Reworking a minibinder for SsrA-binding protein

The target is SsrA-binding protein from Chloroflexota.

Target sequence: MKPTADTKLVATNRKAHFDYYLEEKFEAGLALLGTEIKSVRAGGVQLRDGYVAEQKGELWLLNVHIAPYSMSQNNHEALRPRKLLLHKREIKKLAVKLRASGYTIVALSMYLRGGHAKAELAVARGKQQHDKRQAISKRESDLAIRRELGRRR

Starting minibinder: MSEVERWVRRLRRAIERRGGRVPKARPAFRQLERVARAVASGDPEDLREAVRILRLDPQGLRALASLPEAQADPEFRRFLRAVERLQ

Co-folded model of the target and the binder:
Amino acid sequence: MKPTADTKLVATNRKAHFDYYLEEKFEAGLALLGTEIKSVRAGGVQLRDGYVAEQKGELWLLNVHIAPYSMSQNNHEALRPRKLLLHKREIKKLAVKLRASGYTIVALSMYLRGGHAKAELAVARGKQQHDKRQAISKRESDLAIRRELGRRR
Amino acid sequence: MSEVERWVRRLRRAIERRGGRVPKARPAFRQLERVARAVASGDPEDLREAVRILRLDPQGLRALASLPEAQADPEFRRFLRAVERLQ
Repeated sequence: MKPTADTKLVATNRKAHFDYYLEEKFEAGLALLGTEIKSVRAGGVQLRDGYVAEQKGELWLLNVHIAPYSMSQNNHEALRPRKLLLHKREIKKLAVKLRASGYTIVALSMYLRGGHAKAELAVARGKQQHDKRQAISKRESDLAIRRELGRRR
Repeated sequence: MSEVERWVRRLRRAIERRGGRVPKARPAFRQLERVARAVASGDPEDLREAVRILRLDPQGLRALASLPEAQADPEFRRFLRAVERLQ
């Protein structure tokens, strides 16, 4: 079975797992301007630090840089907020999770499917400082101990 | 400009020390940095847009304002009041 729509990955946020435990993942459409779609097709997206805020019953993707399109006089602002395109039921569920202490929603990737911009996002719980230190390799710690014992010999 | 950069650096370190305890403050701080740069540049269009974006994240702004380091910094408090007045 083959996909029926073009899917082109445009950007990923490879650092999200460093700062967060990633929980529920979901896809949302993005309300983009014409110059933004052109820049996205050209790969001009920086997704690092992209996150979601709720205001007046809508969810907004903030902190995503979409480069101005060089061939246009009427360009977009690079960091313009973009509305997430989701069903109202989904917005309500996510808004409840977003309001919970210790949680946020972060962008994981952006891609094009059938000429439409989509983003993969995750409900994310912040890591405490000690949790980040657990990602340090036990192998590196064990090697340091072995070097210390060998140095004594 | 150096005064704005100074409290920005202090607040950034405070957020980093807290890590996962303030998951809403970190992304809001990046938006606040953009407001600070827009104030420094003096471009009223840049400032208006930066403030509009910051206001889409009221939970993040509250998380920033509640940090002890933010409350203890008179330059940051003055800056925040100025941002709120610009509407």

All structures and outcomes here are computed predictions, with no measured affinities behind them.

1. The first candidate is P27M, in the binder's second helix, where proline rests against the target's Y51. The substitution is expected to enhance affinity greatly and gives us a new working design. The binder shifts, and M27 touches both Y20 and Y51 on the target. A longer, flexible hydrophobic side chain probably suits these aromatic rings, and removing proline may also steady the helix.

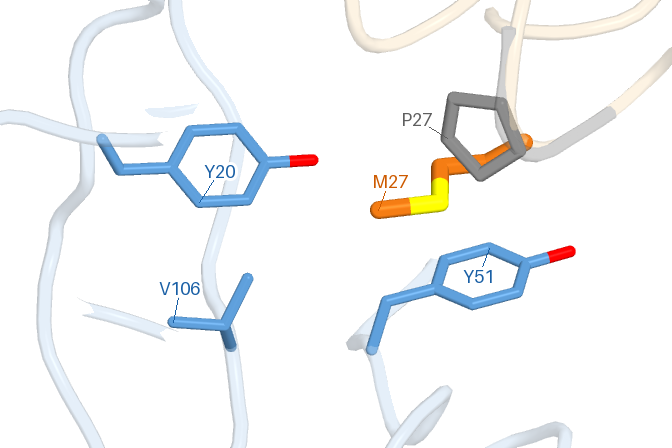
P27M near target Y20, Y51 and V106, with the old binder overlaid on the new pose, the old side chain gray, the new one orange and target residues blue. These views use one predicted model apiece and draw its polar contacts as dashes; some don't hold up in repeat predictions, and the text doesn't count them.

2. Q31H changes a glutamine on the same helix that hydrogen-bonds to target Y51. This candidate is far inferior by the score and is dropped. Histidine keeps the bond and adds packing against target Y51, L62 and N63, so the contacts do not explain the decline.

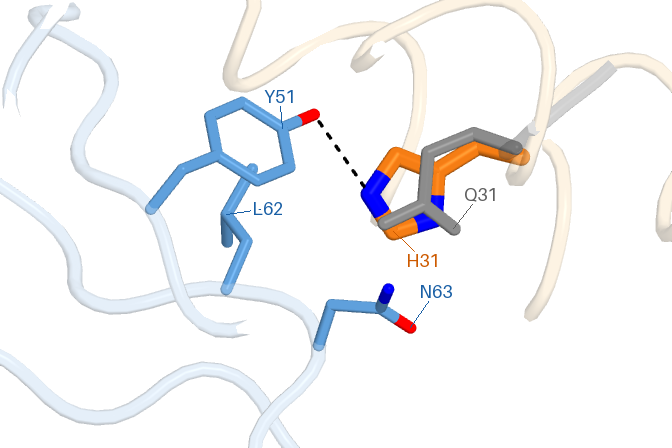
Q31H beside target Y51, L62 and N63.

3. In the binder's third helix, R52I replaces an arginine lying against target P81. The change is predicted to be strongly deleterious, and no reliable binding pose emerges. Short, branched isoleucine may lack the reach and polarity needed beside this loop.

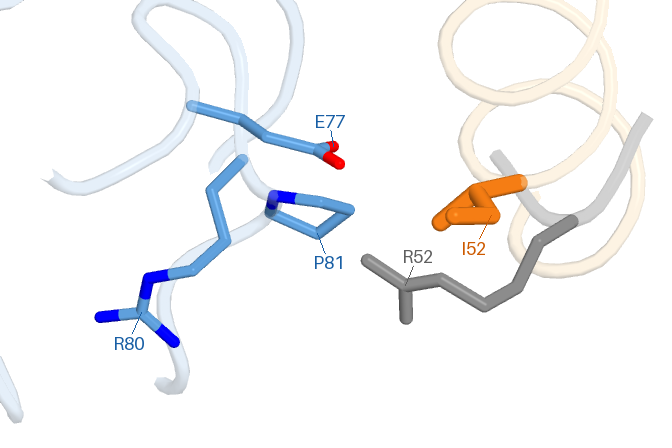
R52I with target E77, R80 and P81.

4. P23Q/R34F alters two residues in the second helix. P23 nestles against target G102, Y103 and T104, while R34 hydrogen-bonds to target N63 and touches L79. The pair is expected to reduce affinity sharply, and the binder's placement becomes uncertain. Losing either the proline's compact fit or the arginine's polar contact could be responsible.

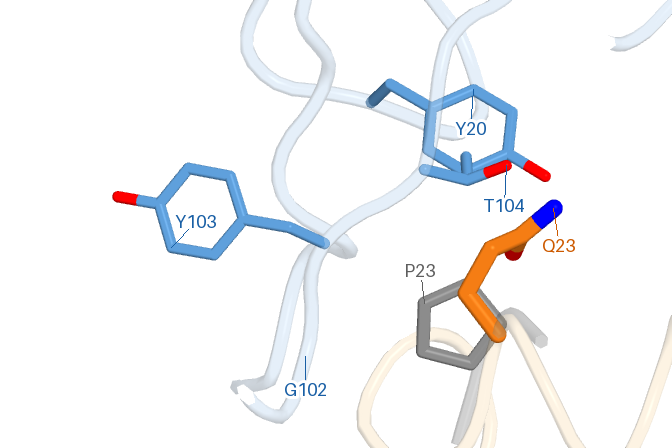
P23Q overlaid on the earlier pose, near target Y20, G102, Y103 and T104.

5. E16Q/R18A removes two charges from the binder's first helix, at positions with no lasting target contact. The candidate is inferior by the score and is set aside. The new residues make no steady contact either, so the interface offers no explanation.

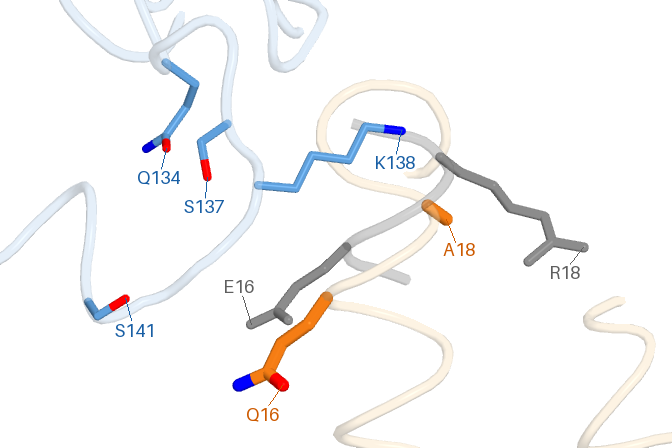
E16Q/R18A with target Q134, S137, K138 and S141.

6. L56N swaps a leucine in the third helix that packs against target W60 and P81. It is predicted to be highly deleterious. The pose moves, and asparagine keeps P81 but loses W60. A small polar amide is probably a poor partner for the broad tryptophan ring.

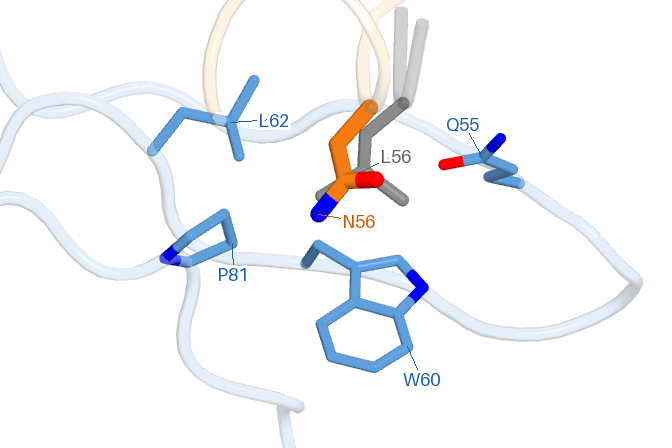
L56N among target Q55, W60, L62 and P81.

7. E5D/P23A combines a first-helix position that has no steady target contact with the proline beside target G102, Y103 and T104. Affinity is expected to fall steeply, and no convincing complex forms in the model. Two candidates lacking P23 have now lost the pose, which suggests that its ring matters, although each carries a second substitution.

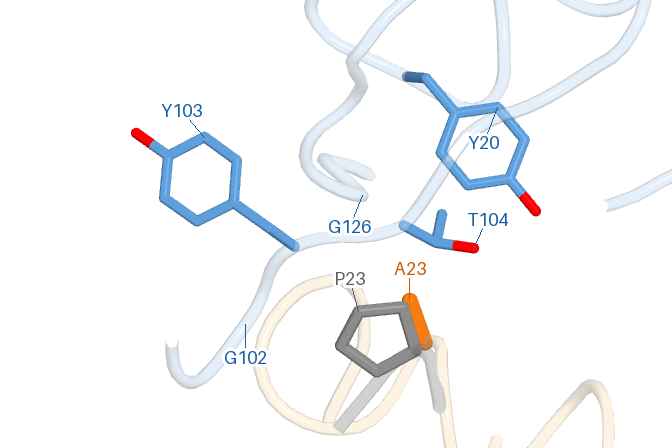
P23A near target Y20, G102, Y103, T104 and G126.

8. Next comes E16R/K24R. Binder E16 has no regular partner, whereas K24, in the second helix, hydrogen-bonds to the backbone of target L98, A100 and Y103. The result is much inferior by the score. R24 keeps those bonds and R16 reaches target I145, but binder P23 loses target Y103 and T104, and binder R30 sits near the like-charged target K15. Disturbed packing and repulsion may both contribute.

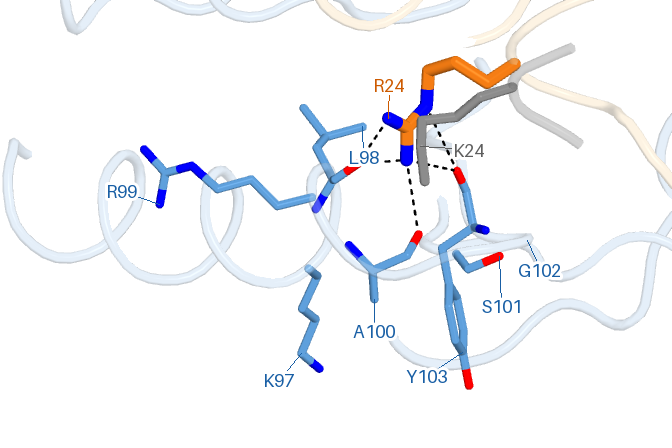
K24R beside the target stretch from K97 to Y103.

9. K24F/R30Q/Q59D changes the backbone-binding lysine, an arginine salt-bridged to target D49, and a fourth-helix glutamine touching target R99. Together they are predicted to be very deleterious, leaving no dependable pose. Phenylalanine cannot donate lysine's hydrogen bonds and glutamine cannot form a salt bridge, but the effects cannot be separated here.

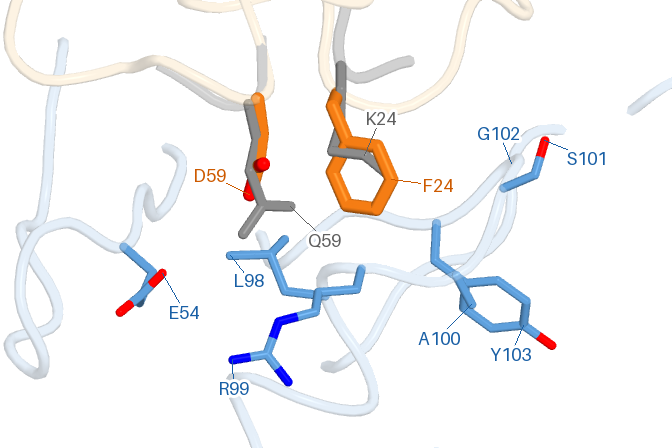
K24F and Q59D overlaid on the earlier pose, with target E54 and L98 through Y103.

10. L56I revisits the binder leucine on target W60 and P81. This substitution is expected to reduce affinity, so leucine stays. Isoleucine retains both partners and adds target Q55, while binder P58 loses its own contact with Q55. Hydrophobicity alone seems insufficient, and branching near the backbone may fit less well.

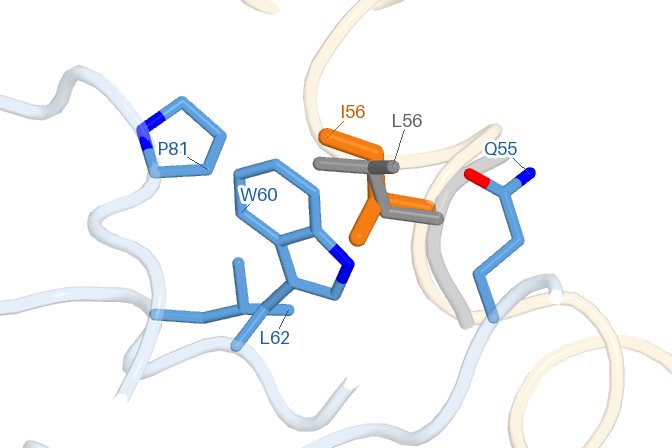
L56I with target Q55, W60, L62 and P81.

11. Q31H/S41R pairs a change to the glutamine bonded to target Y51 with one at a second-helix serine that has no steady target contact. The combination is superior by the score and becomes the working design. H31 keeps the bond, binder D57 gains a hydrogen bond and packing with target Y51, and binder I53 meets target L62, though binder R34 loses its bond to target N63. Since Q31H alone fared badly, S41R makes the difference in this pairing. R41 has no steady target partner, so how it helps is unclear.

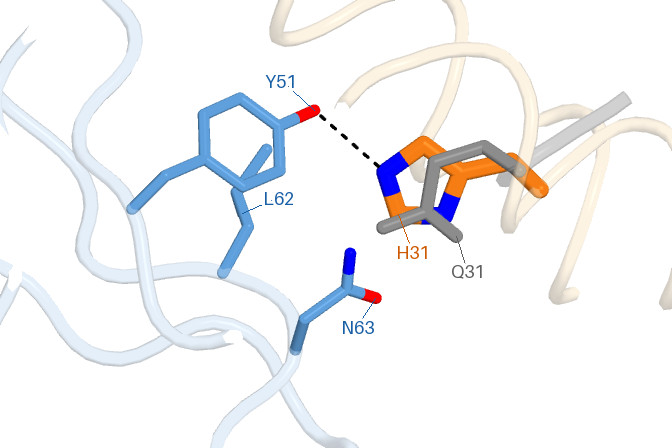
Q31H next to target Y51, L62 and N63.

12. D57E lengthens a binder loop aspartate that hydrogen-bonds to target Y51 and packs against Y51 and A53. It is predicted to be severely deleterious, and the model cannot place the binder with confidence. The charge is unchanged, so the extra methylene probably spoils a close fit.

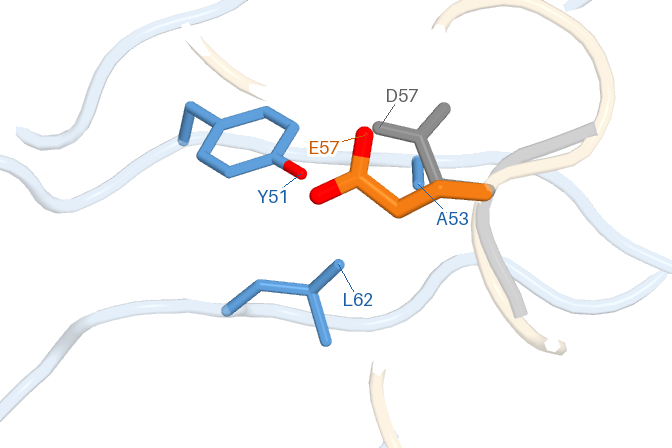
D57E overlaid on the earlier pose, near target Y51, A53 and L62.

13. K24R now appears alone, replacing the lysine that bonds to the backbone of target L98, A100 and Y103 and packs against L98 and Y103. A large reduction in affinity is expected. Arginine preserves the bonds but loses the packing, and binder P23 again parts from target Y103 and T104. The broad guanidinium group seems to fit this site less well than lysine's compact amine.

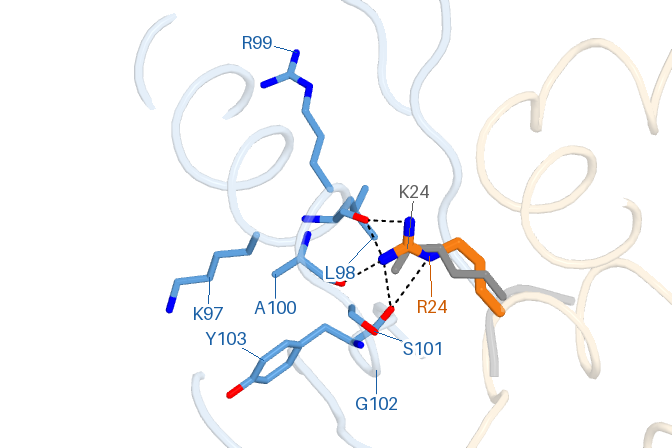
K24R with target K97 through Y103.

14. G20V/L56Y/L64I changes a loop glycine that grazes target G126 and K127, the leucine on target W60 and P81, and a fourth-helix leucine with no steady target contact. The trio is predicted to be beneficial and is carried forward as the working design. V20 packs against target D19, Y20 and G126, Y56 adds target L62 to the leucine's partners, and I64 makes no steady contact. Binder R26 also regains a salt bridge to target D19 that was lost with P27M. Fuller packing at positions 20 and 56 is a plausible cause, but no substitution can be credited individually.

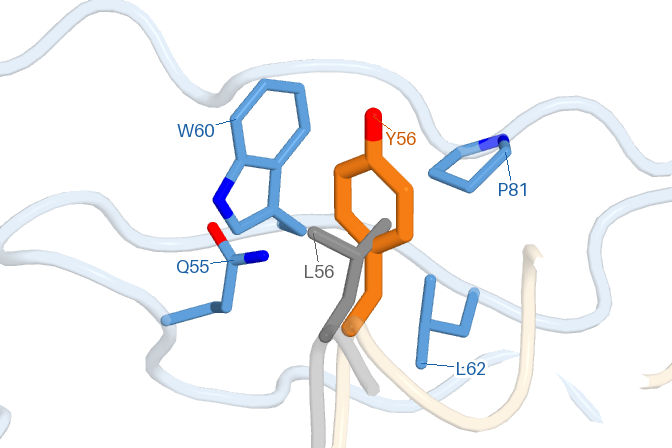
L56Y among target Q55, W60, L62 and P81.

15. K24Y/E49R/D57G replaces the backbone-binding lysine, a third-helix glutamate close to the like-charged target E77, and the aspartate bonded to target Y51. The candidate is vastly inferior by the score, with no trustworthy pose. Reversing the charge near E77 looks sensible, but any benefit may be swamped by losing two polar anchors.

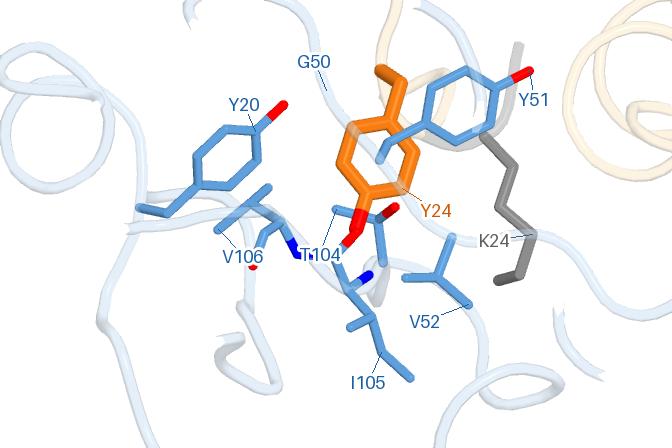
K24Y overlaid on the earlier pose, with target Y20, G50 through V52 and T104 through V106.

16. R30Y/Q59Y puts tyrosines in place of the binder's salt bridge to target D49 and its hydrogen bond to target E54. This is expected to reduce affinity substantially. Y30 hydrogen-bonds to D49 and packs against it and target N63, while Y59 trades E54 for contact with target R99. The new packing may not repay the lost polar interactions.

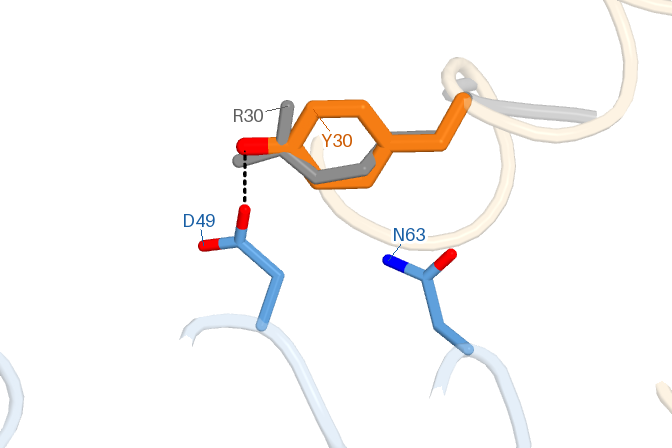
R30Y beside target D49 and N63.

17. A28V enlarges a second-helix alanine that only brushes target Y51. The prediction is strongly deleterious. Valine gains no real contact, the pose shifts, and binder V20 loses target D19 and Y20 while binder P23 loses target Y103. The branched side chain may crowd its neighbors or strain the helix.

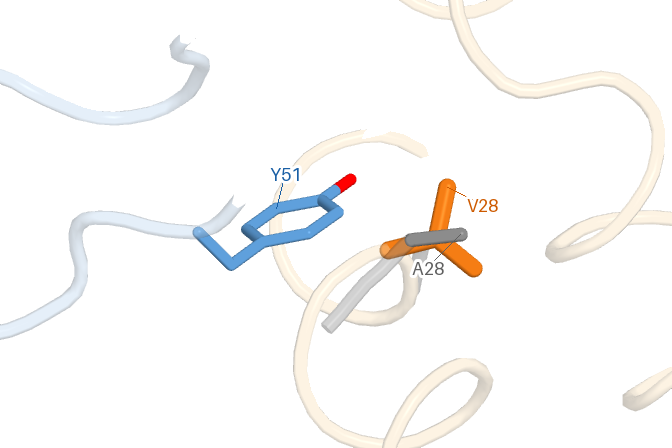
A28V near target Y51.

18. K24Y alone replaces the lysine that bonds to the backbone of target L98, A100 and Y103 and packs against L98 and R99. Affinity is expected to drop sharply, and no credible pose remains. A bulky, uncharged ring apparently cannot stand in for an amine that serves several backbone carbonyls at once.

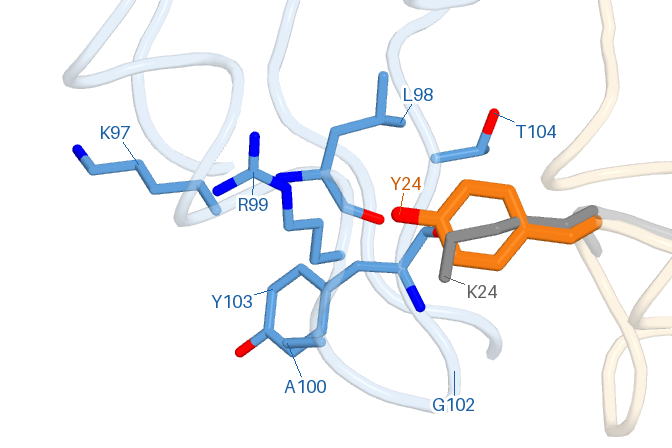
K24Y overlaid on the earlier pose, with target K97 through A100 and G102 through T104.

The best design overall is candidate 14, which carries G20V/P27M/Q31H/S41R/L56Y/L64I. It is far superior to the start by the score, and its interface is predicted with confidence.

Final sequence: MSEVERWVRRLRRAIERRGVRVPKARMAFRHLERVARAVARGDPEDLREAVRILRYDPQGLRAIASLPEAQADPEFRRFLRAVERLQ

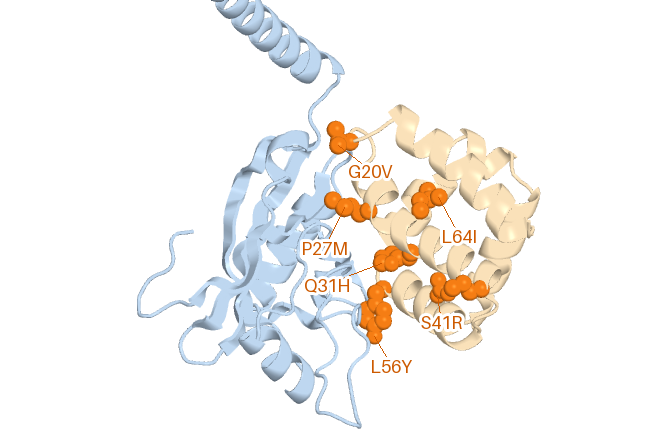
The final complex, with the target pale blue, the binder pale orange and side chains that differ from the start as orange spheres.

The predictions favor a binder that covers this target's exposed aromatic residues. Methionine at binder position 27, spanning target Y20 and Y51, is the clearest gain. Position 56 appears to need a large side chain against target W60 and P81: leucine beats asparagine and isoleucine, and tyrosine does well in combination. V20 and P23 extend the packing around target Y20, G126 and G102 through T104, though the evidence for both comes from grouped substitutions.

The favored polar contacts are exacting. They call for lysine at binder position 24, facing the backbone of target L98, A100 and Y103, and a short aspartate at 57, facing target Y51. The best design also keeps binder R26 and R30 opposite target D19 and D49, and H31 is supported only alongside R41. The predictions argue against arginine or aromatic rings at 24, glutamate at 57, valine at 28 and isoleucine at 52. Even a substitution that preserves charge can cost a great deal here if it changes shape.